Designing a nanobody against a polyhydroxyalkanoic acid system protein

A single arginine stands out on this site, the only charged residue in a largely greasy patch of helices, strands and loops. It belongs to a polyhydroxyalkanoic acid system protein from Planctomycetia, possibly one domain of it, and the binder was a nanobody. Every structure and outcome here came from computer prediction, and nothing was measured in an assay.

Target: MANYYVVVPHALGQDEALARLQRFLEDIERRYAPQVSDVRGEWEQNRLEFGFVASGLSIDGAMVVEHESVEVSGPLPLIAAMFRGRIEQTIRDELARLLQ

Starting nanobody: QVQLVESGGGSVQAGGSLRLSCAASGYTPDTALMAWFRQAPGKGDERVAVIAPISGVTNYADSVKGRFTISQDNAKNTVYLQMNSLKPEDTALYYCASERFEGFFFVPDNWGQGTQVTVSS

Predicted complex (target, then binder):
């Protein structure tokens, strides 16, 4: 089973980081429409469980917002595992945009 | 440039089988994926199968899972689609494509002209 894992540091504090990251799924849907579908997510305190479909593949994960970092992780379908590095970089870029 | 040529289409009765071939010529990057799509009249394109050439990992649409098998022969630079238990709804123009991975998606770069598959009841 393949997995991805991203950690991005920040100096915003947890409350400010949470406020900015509320737009994470909206930004993904907007940037990649219409190639992304079934965008879903549910926040519980500082944790977002999310998912979407791209190219018929489910991309699922969890985002945890800490005081000095944000962590995103989840499983990868086997066909996508060879592109783990690219997927991780794409997520890192999206987080950097929101946390700058 | 990669050129893709499909063959093996035709007419069969429901329950029958066909094997499609996709011969590739020209440059194909190691990270390219090969996919089979189909287009039925009045419908959009559907990716039915994909294979990663290096790892051999495959993925199938739910509509064909268990009935279709994608495979490859690297010596011939050819990808195959074995179609079993064919149904009238499998009637379509079938074409292969090379795809790259970008962001979160497989993105088609090149595709062939296609080969017609017709399944009669």
């Amino acid at each position: 089973m393949a997995n991805y894992y991203v950690v991005v540091p920040h100096a915003l504090g947890q409350d400010e980081a949470l406020a900015r990251l509320q737009r994470f799924l909206e930004d993904i849907e907007r940037r990649y429409a219409p190639q992304v579908s079934d965008v879903r997510g549910e926040w519980e305190q500082n944790r977002l469980e999310f998912g979407f479909v791209a190219s018929g593949l489910s991309i699922d994960g969890a985002m945890v917002v800490e005081h000095e970092s944000v962590e995103v992780s989840g499983p990868l379908p086997l066909i996508a595992a060879m592109f783990r590095g690219r997927i991780e970089q794409t997520i890192r870029d999206e987080l950097a945009r929101l946390l700058q | 440039q990669v050129q893709l040529v499909e063959s093996g289409g035709g007419s069969v009765q429901a329950g029958g089988s066909l094997r499609l071939s996709c011969a590739a010529s020209g440059y194909t990057p190691d990270t390219a994926l090969m996919a089979w799509f189909r287009q039925a009249p009045g419908k959009g394109d559907e990716r039915v199968a994909v294979i990663a050439p290096i790892s051999g990992v495959t993925n199938y649409a739910d509509s064909v899972k268990g009935r279709f098998t994608i495979s490859q022969d690297n010596a011939k630079n050819t990808v195959y689609l074995q179609m079993n238990s064919l149904k009238p709804e499998d009637t379509a123009l079938y074409y292969c494509a090379s795809e790259r991975f970008e962001g979160f998606f497989f993105v088609p770069d090149n595709w062939g002209q296609g080969t017609q598959v017709t399944v009669s009841s």

Numbering runs sequentially along each chain, without an antibody scheme. The arginine is the target's Arg86. At the start, the nanobody's CDR3 loop laid Phe101, Phe104, Phe105 and Phe106 across the site, while Leu33 in CDR1 and Val57 and Asn59 in CDR2 gathered around the target's Ile79. Each trial was built on and compared with the template, meaning the best design up to that point.

The first trial put isoleucine in place of the nanobody's Gly103, in CDR3. Here's what it did: it sharply lowered predicted affinity. The glycine had only grazed the target's Arg86, Ile87 and Thr90. With isoleucine there was no reliable model of the complex, and so no new contacts to read. Possibly a side chain that branches so near the backbone strained the loop. The template kept its glycine.

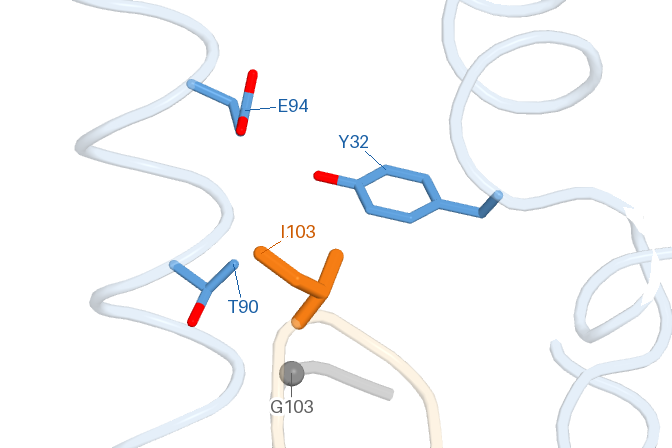
Isoleucine (orange) in place of Gly103 (gray), with the target's Tyr32, Thr90 and Glu94 in blue. Here and below, any dashes link polar atoms that lie close in one sampled model; the text follows the consensus of the predictions, so the two can differ.

Next came aspartate in place of Ala32, in the nanobody's CDR1. With this mutation, predicted binding rose. The alanine had made no lasting contact, whereas the aspartate lay against the target's Phe83 and formed a salt bridge with Arg86. Pairing opposite charges probably outweighed two losses nearby, as the nanobody's Leu33 left the target's Phe83 and its Phe106 left Ile79. This design became the template.

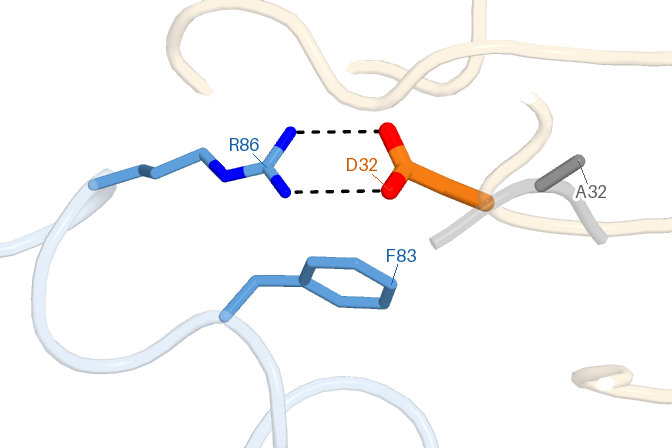
Aspartate in place of Ala32, with the target's Phe83 and Arg86.

The next trial had serine in place of the nanobody's Gly103. So, the variant versus the template: they were predicted to bind about the same. Serine rested on the target's Tyr32, and the nanobody's Arg47 gained a hydrogen bond to the backbone of the target's Ser55. The small side chain seemed to fit, but the added contacts brought no clear benefit, and glycine stayed.

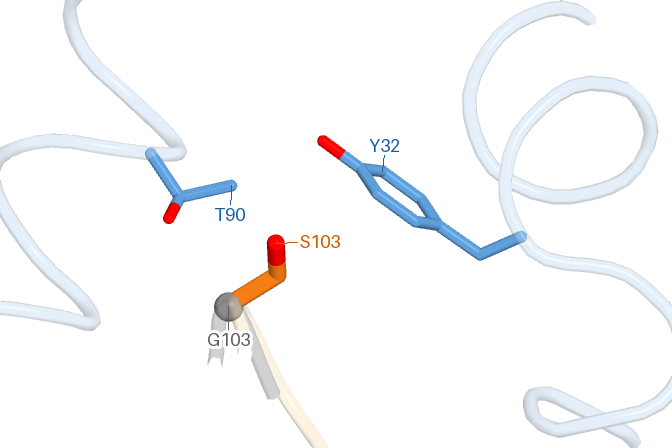
Serine in place of Gly103, with the target's Tyr32 and Thr90.

Then came threonine in place of the same Gly103. This lowered predicted affinity. Threonine touched the target's Tyr32 and Thr90, the Arg47 hydrogen bond appeared again, and the nanobody's Asn59 met the target's Ile79. Those gains do not explain a loss. Unlike serine, however, threonine branches at its first side-chain carbon, as isoleucine does, which may suit this loop poorly. It was dropped.

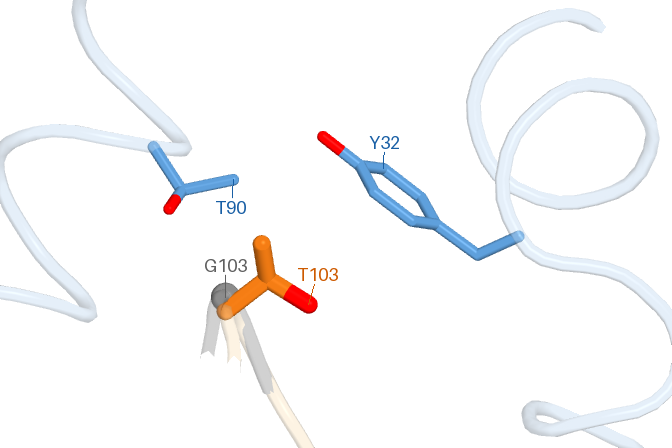
Threonine in place of Gly103, with the target's Tyr32 and Thr90.

With arginine in place of the nanobody's Gly103, predicted binding stayed about level. Arginine reached the target's Tyr32 and Thr90, just as threonine had. It is much larger but unbranched near the backbone, suggesting that shape mattered more than size here. The template was unchanged.

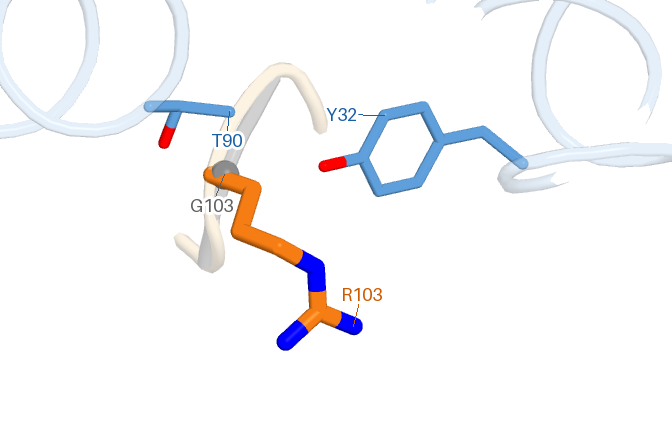
Arginine in place of Gly103, with the target's Tyr32 and Thr90.

Back in CDR1, a trial put isoleucine in place of the nanobody's Leu33. Against the template, this variant was predicted to bind tighter. Leucine had leaned on the target's Ile79, while isoleucine leaned on Phe83. In CDR2, the nanobody's Ser55 picked up the target's Met82, and its Asn59 picked up Ile79. The two side chains are equal in size, so the gain may have come from a subtle reseating of both loops on the target. Ile33 joined Asp32 in the template.

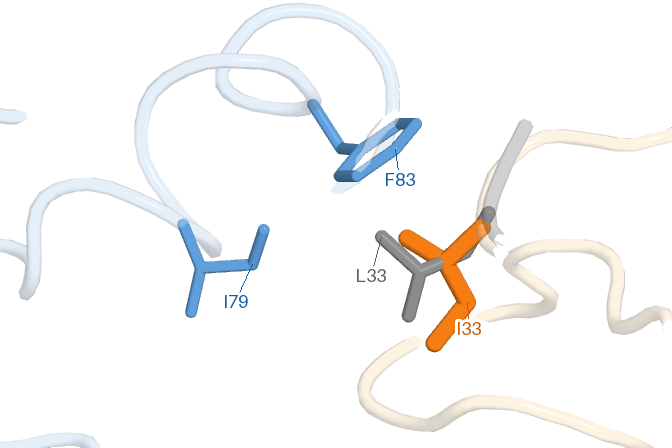
Isoleucine in place of Leu33, with the target's Ile79 and Phe83.

Here's what aspartate in place of the nanobody's Ser55 did: it reduced predicted affinity. The serine had sat against the target's Met82, which aspartate only brushed. The nanobody's Ala52 and Val57 lost that methionine too, although its Phe106 gained the target's Leu57. A charge prefers water to a greasy neighbour, and may have drawn CDR2 away. Serine was kept.

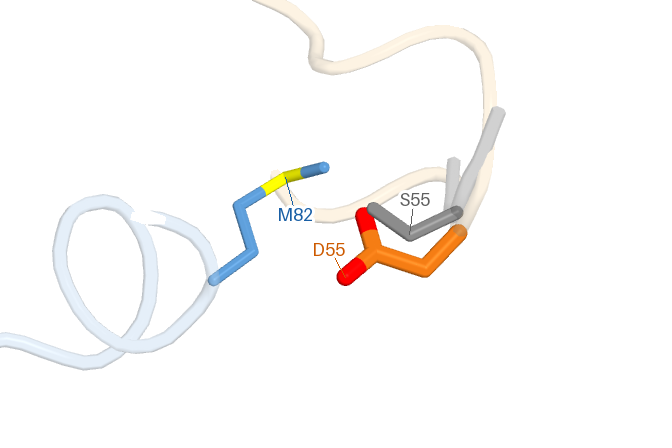
Aspartate in place of the nanobody's Ser55, with the target's Met82.

With tyrosine in place of the nanobody's Asp32, predicted binding fell steeply. The salt bridge to the target's Arg86 and the contact with Phe83 vanished, and the tyrosine found no stable partner. CDR2 also loosened, with the nanobody's Ser55 and Val57 leaving the target's Met82 and its Asn59 leaving Ile79. The short acid had apparently helped anchor this side of the interface, and it stayed.

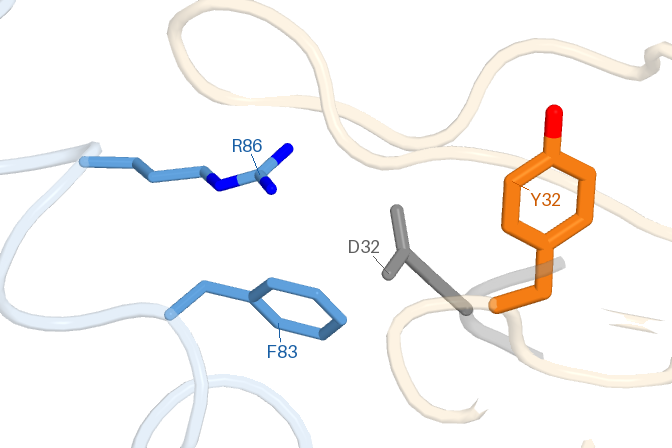
Tyrosine in place of Asp32, with the target's Phe83 and Arg86.

The following trial put tyrosine in place of Phe105, in the nanobody's CDR3. Variant and template were predicted to bind much alike. The ring stayed on the target's Tyr32 and Gln35 but lost Ala54, while the nanobody's Phe104 gained the target's Val36. These partly polar surroundings seemed to accept a hydroxyl without rewarding it. The template kept phenylalanine.

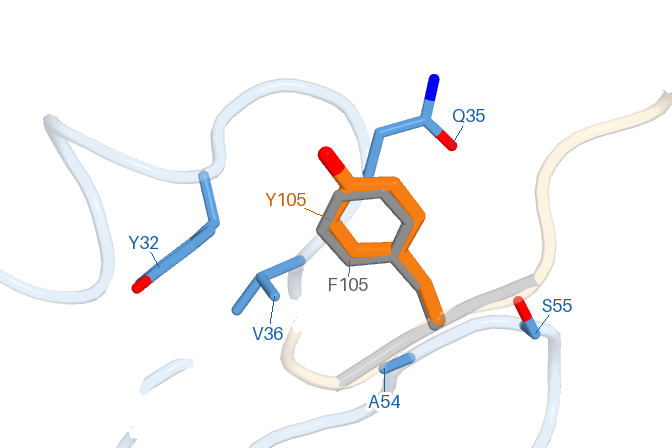
Tyrosine in place of Phe105, with the target's Tyr32, Gln35, Val36, Ala54 and Ser55.

Methionine in place of the nanobody's Phe101, also in CDR3, lowered predicted affinity. Phenylalanine had covered the target's Phe83, Arg86 and Ile87, with a backbone hydrogen bond to Arg86. Methionine held Phe83 and Ile87 but lost the arginine altogether, and the nanobody's Ala52 left the target's Met82. A flat, rigid ring probably spans these residues better than a flexible chain. Phe101 remained.

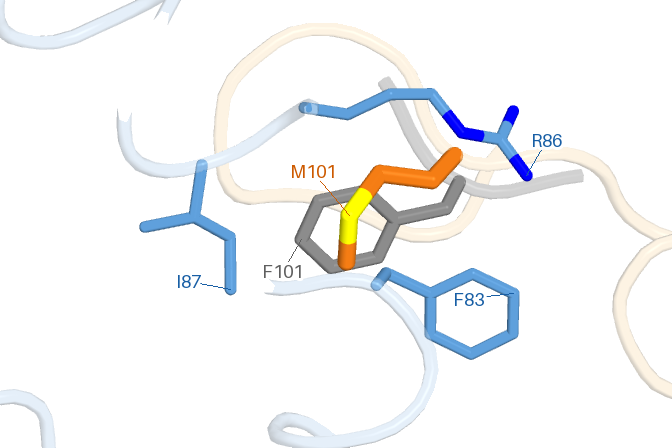
Methionine in place of Phe101, with the target's Phe83, Arg86 and Ile87.

With aspartate in place of Thr28, in the nanobody's CDR1, predicted binding hardly moved. Neither residue made lasting contact with the target. Negative charge in this loop seemed to help only where it could reach a partner, and the mutation was left behind.

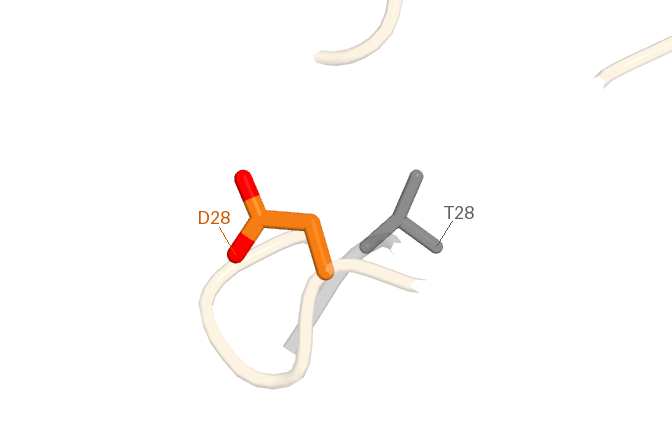
Aspartate in place of Thr28, with no target residue close enough to be drawn.

Another trial put aspartate in place of the nanobody's Gly103. So, this variant versus the template: predicted binding was about equal. Aspartate rested on the target's Tyr32, where glycine had only skimmed Arg86, Ile87 and Thr90. With both an acid and a base tolerated, charge appeared to matter little here. Glycine stayed.

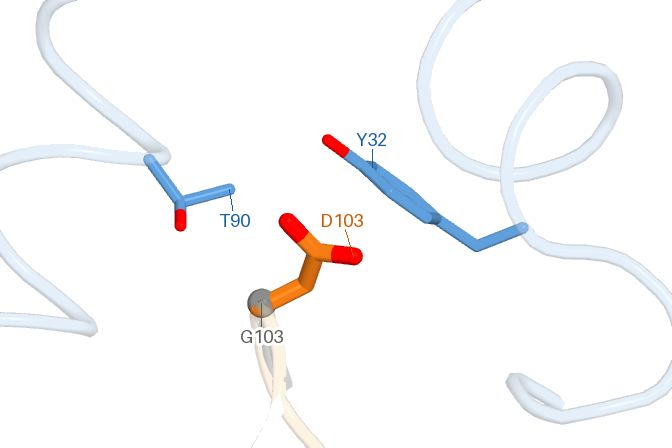
Aspartate in place of Gly103, with the target's Tyr32 and Thr90.

One trial combined three nanobody mutations: alanine in place of Ile33, leucine in place of Pro53 in CDR2, and tyrosine in place of Phe105. Together they left predicted affinity roughly unchanged. Alanine gave up the target's Phe83, position 53 remained out of contact, and tyrosine added the target's Ser55 to the ring's existing partners. On the target's Met82, the nanobody's Ile54 replaced its Ala52 and Val57. The nanobody's Phe106 gained the target's Leu57 and Ile79 but lost its backbone hydrogen bond to the target's Ser55. Gains and losses may have cancelled, and the set was not adopted.

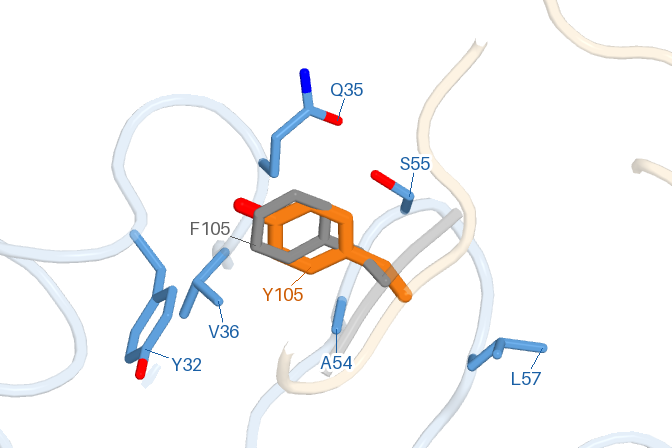
Tyrosine in place of Phe105, with the target's Tyr32, Gln35, Val36, Ala54, Ser55 and Leu57.

Threonine in place of the nanobody's Gly103 was then tried on the template carrying Ile33. With it, predicted binding fell. Threonine again met the target's Tyr32 and Thr90, and the nanobody's Arg47 again bonded to the backbone of the target's Ser55. This time the nanobody's Phe105 also slipped off the target's Ala54. The repeated loss supported the idea that early branching disturbs CDR3, and glycine was retained.

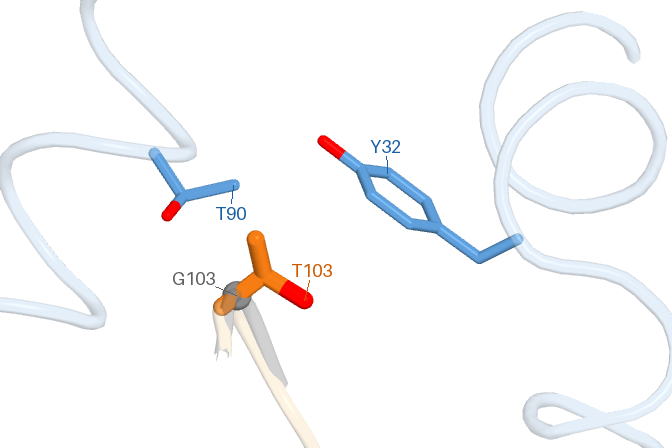
Threonine in place of Gly103, beside the target's Tyr32 and Thr90.

Next was threonine in place of the nanobody's Ile33. The variant and the template were predicted to bind similarly. Threonine kept the contact with the target's Phe83, perhaps because it shares isoleucine's branched shape despite being smaller and more polar. Isoleucine stayed.

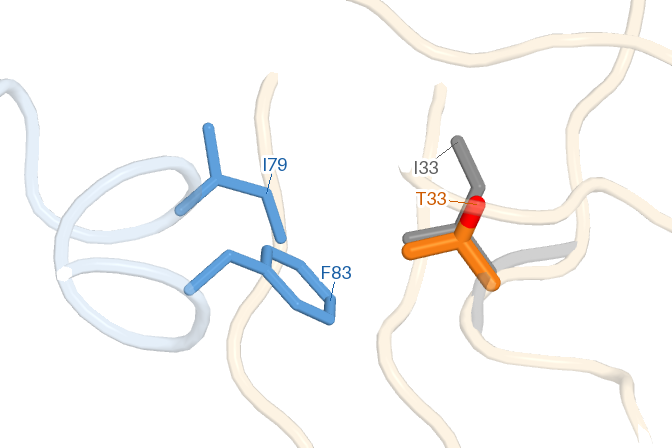
Threonine in place of Ile33, with the target's Ile79 and Phe83.

Another set of nanobody mutations put leucine in place of Pro53, serine in place of Ile54 and tyrosine in place of Phe105. Here's what the set did: it raised predicted affinity. Neither CDR2 position had steady target contact before or after. Tyrosine held the target's Tyr32 and Gln35 and lost Ala54, while the nanobody's Phe104 gained the target's Val36 and its Ala52 left Met82. These shifts do not explain the gain, since tyrosine alone had made nearly the same ones without benefit. Removing a rigid proline and a greasy isoleucine might have relaxed CDR2, but no single mutation can take the credit. All three entered the template.

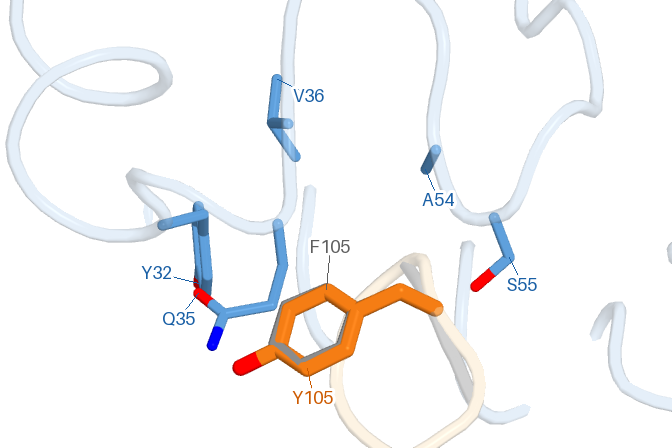
Tyrosine in place of Phe105, beside the target's Tyr32, Gln35, Val36, Ala54 and Ser55.

With valine in place of Phe106, in the nanobody's CDR3, predicted binding dropped sharply. The backbone hydrogen bond to the target's Ser55 survived, but the contact with Phe83 did not. The nanobody's Val57 also lost the target's Ile79, and its Phe104 lost Val36. Valine was probably too short to fill the ring's space, unsettling contacts around it. Phe106 was kept.

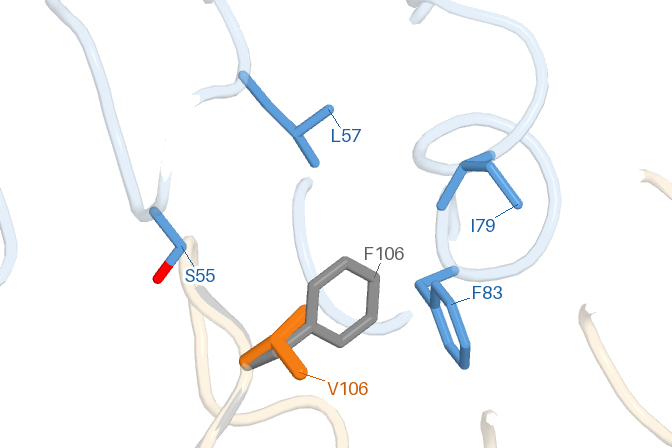
Valine in place of Phe106, with the target's Ser55, Leu57, Ile79 and Phe83.

Leucine in place of the nanobody's Phe104, set against the template, gave weaker predicted binding. The CDR3 ring had nestled among the target's Tyr32, Val36, Phe52, Ile87, Thr90 and Ile91, and leucine no longer reached the two isoleucines. The nanobody's Ile33 also left the target's Phe83, though its Ala52 regained Met82. Leucine is suitably greasy but likely too small for this pocket, so phenylalanine stayed.

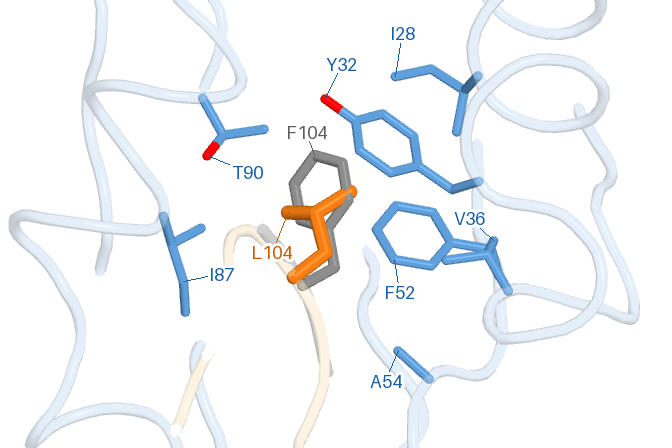
Leucine in place of Phe104, with the target's Ile28, Tyr32, Val36, Phe52, Ala54, Ile87 and Thr90.

The best design overall therefore carried Asp32, Ile33, Leu53, Ser54 and Tyr105. It was predicted to bind far better than the starting nanobody, with a confidently modelled interface.

Final nanobody: QVQLVESGGGSVQAGGSLRLSCAASGYTPDTDIMAWFRQAPGKGDERVAVIALSSGVTNYADSVKGRFTISQDNAKNTVYLQMNSLKPEDTALYYCASERFEGFYFVPDNWGQGTQVTVSS

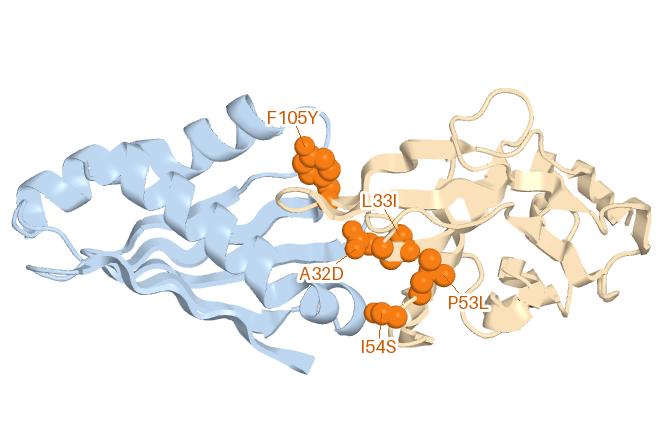
The whole final complex, with the target in pale blue, the nanobody in pale orange and the side chains that differ from the start as orange spheres.

For this target, the predictions favor aromatic rings in CDR3 backed by a well-placed acid in CDR1. The nanobody's Phe104 fills the pocket between the target's Tyr32, Phe52, Ile87 and Ile91, its Phe101 spans Phe83, Arg86 and Ile87, and its Phe106 presses on Phe83. Either phenylalanine or tyrosine serves at nanobody position 105. Aspartate at position 32 pairs with the target's Arg86, and isoleucine or threonine at 33 suits the target's Phe83. In CDR2, Val50, Val57 and Asn59 cover the target's Ile79, though they were never varied, and Leu53 and Ser54 are favored only as a package with Tyr105. On the nanobody, the predictions argue against trading the rings at 101, 104 and 106 for smaller aliphatic side chains, against tyrosine at 32, against an acid at 55 beside the target's Met82, and against early-branching residues such as isoleucine and threonine at 103.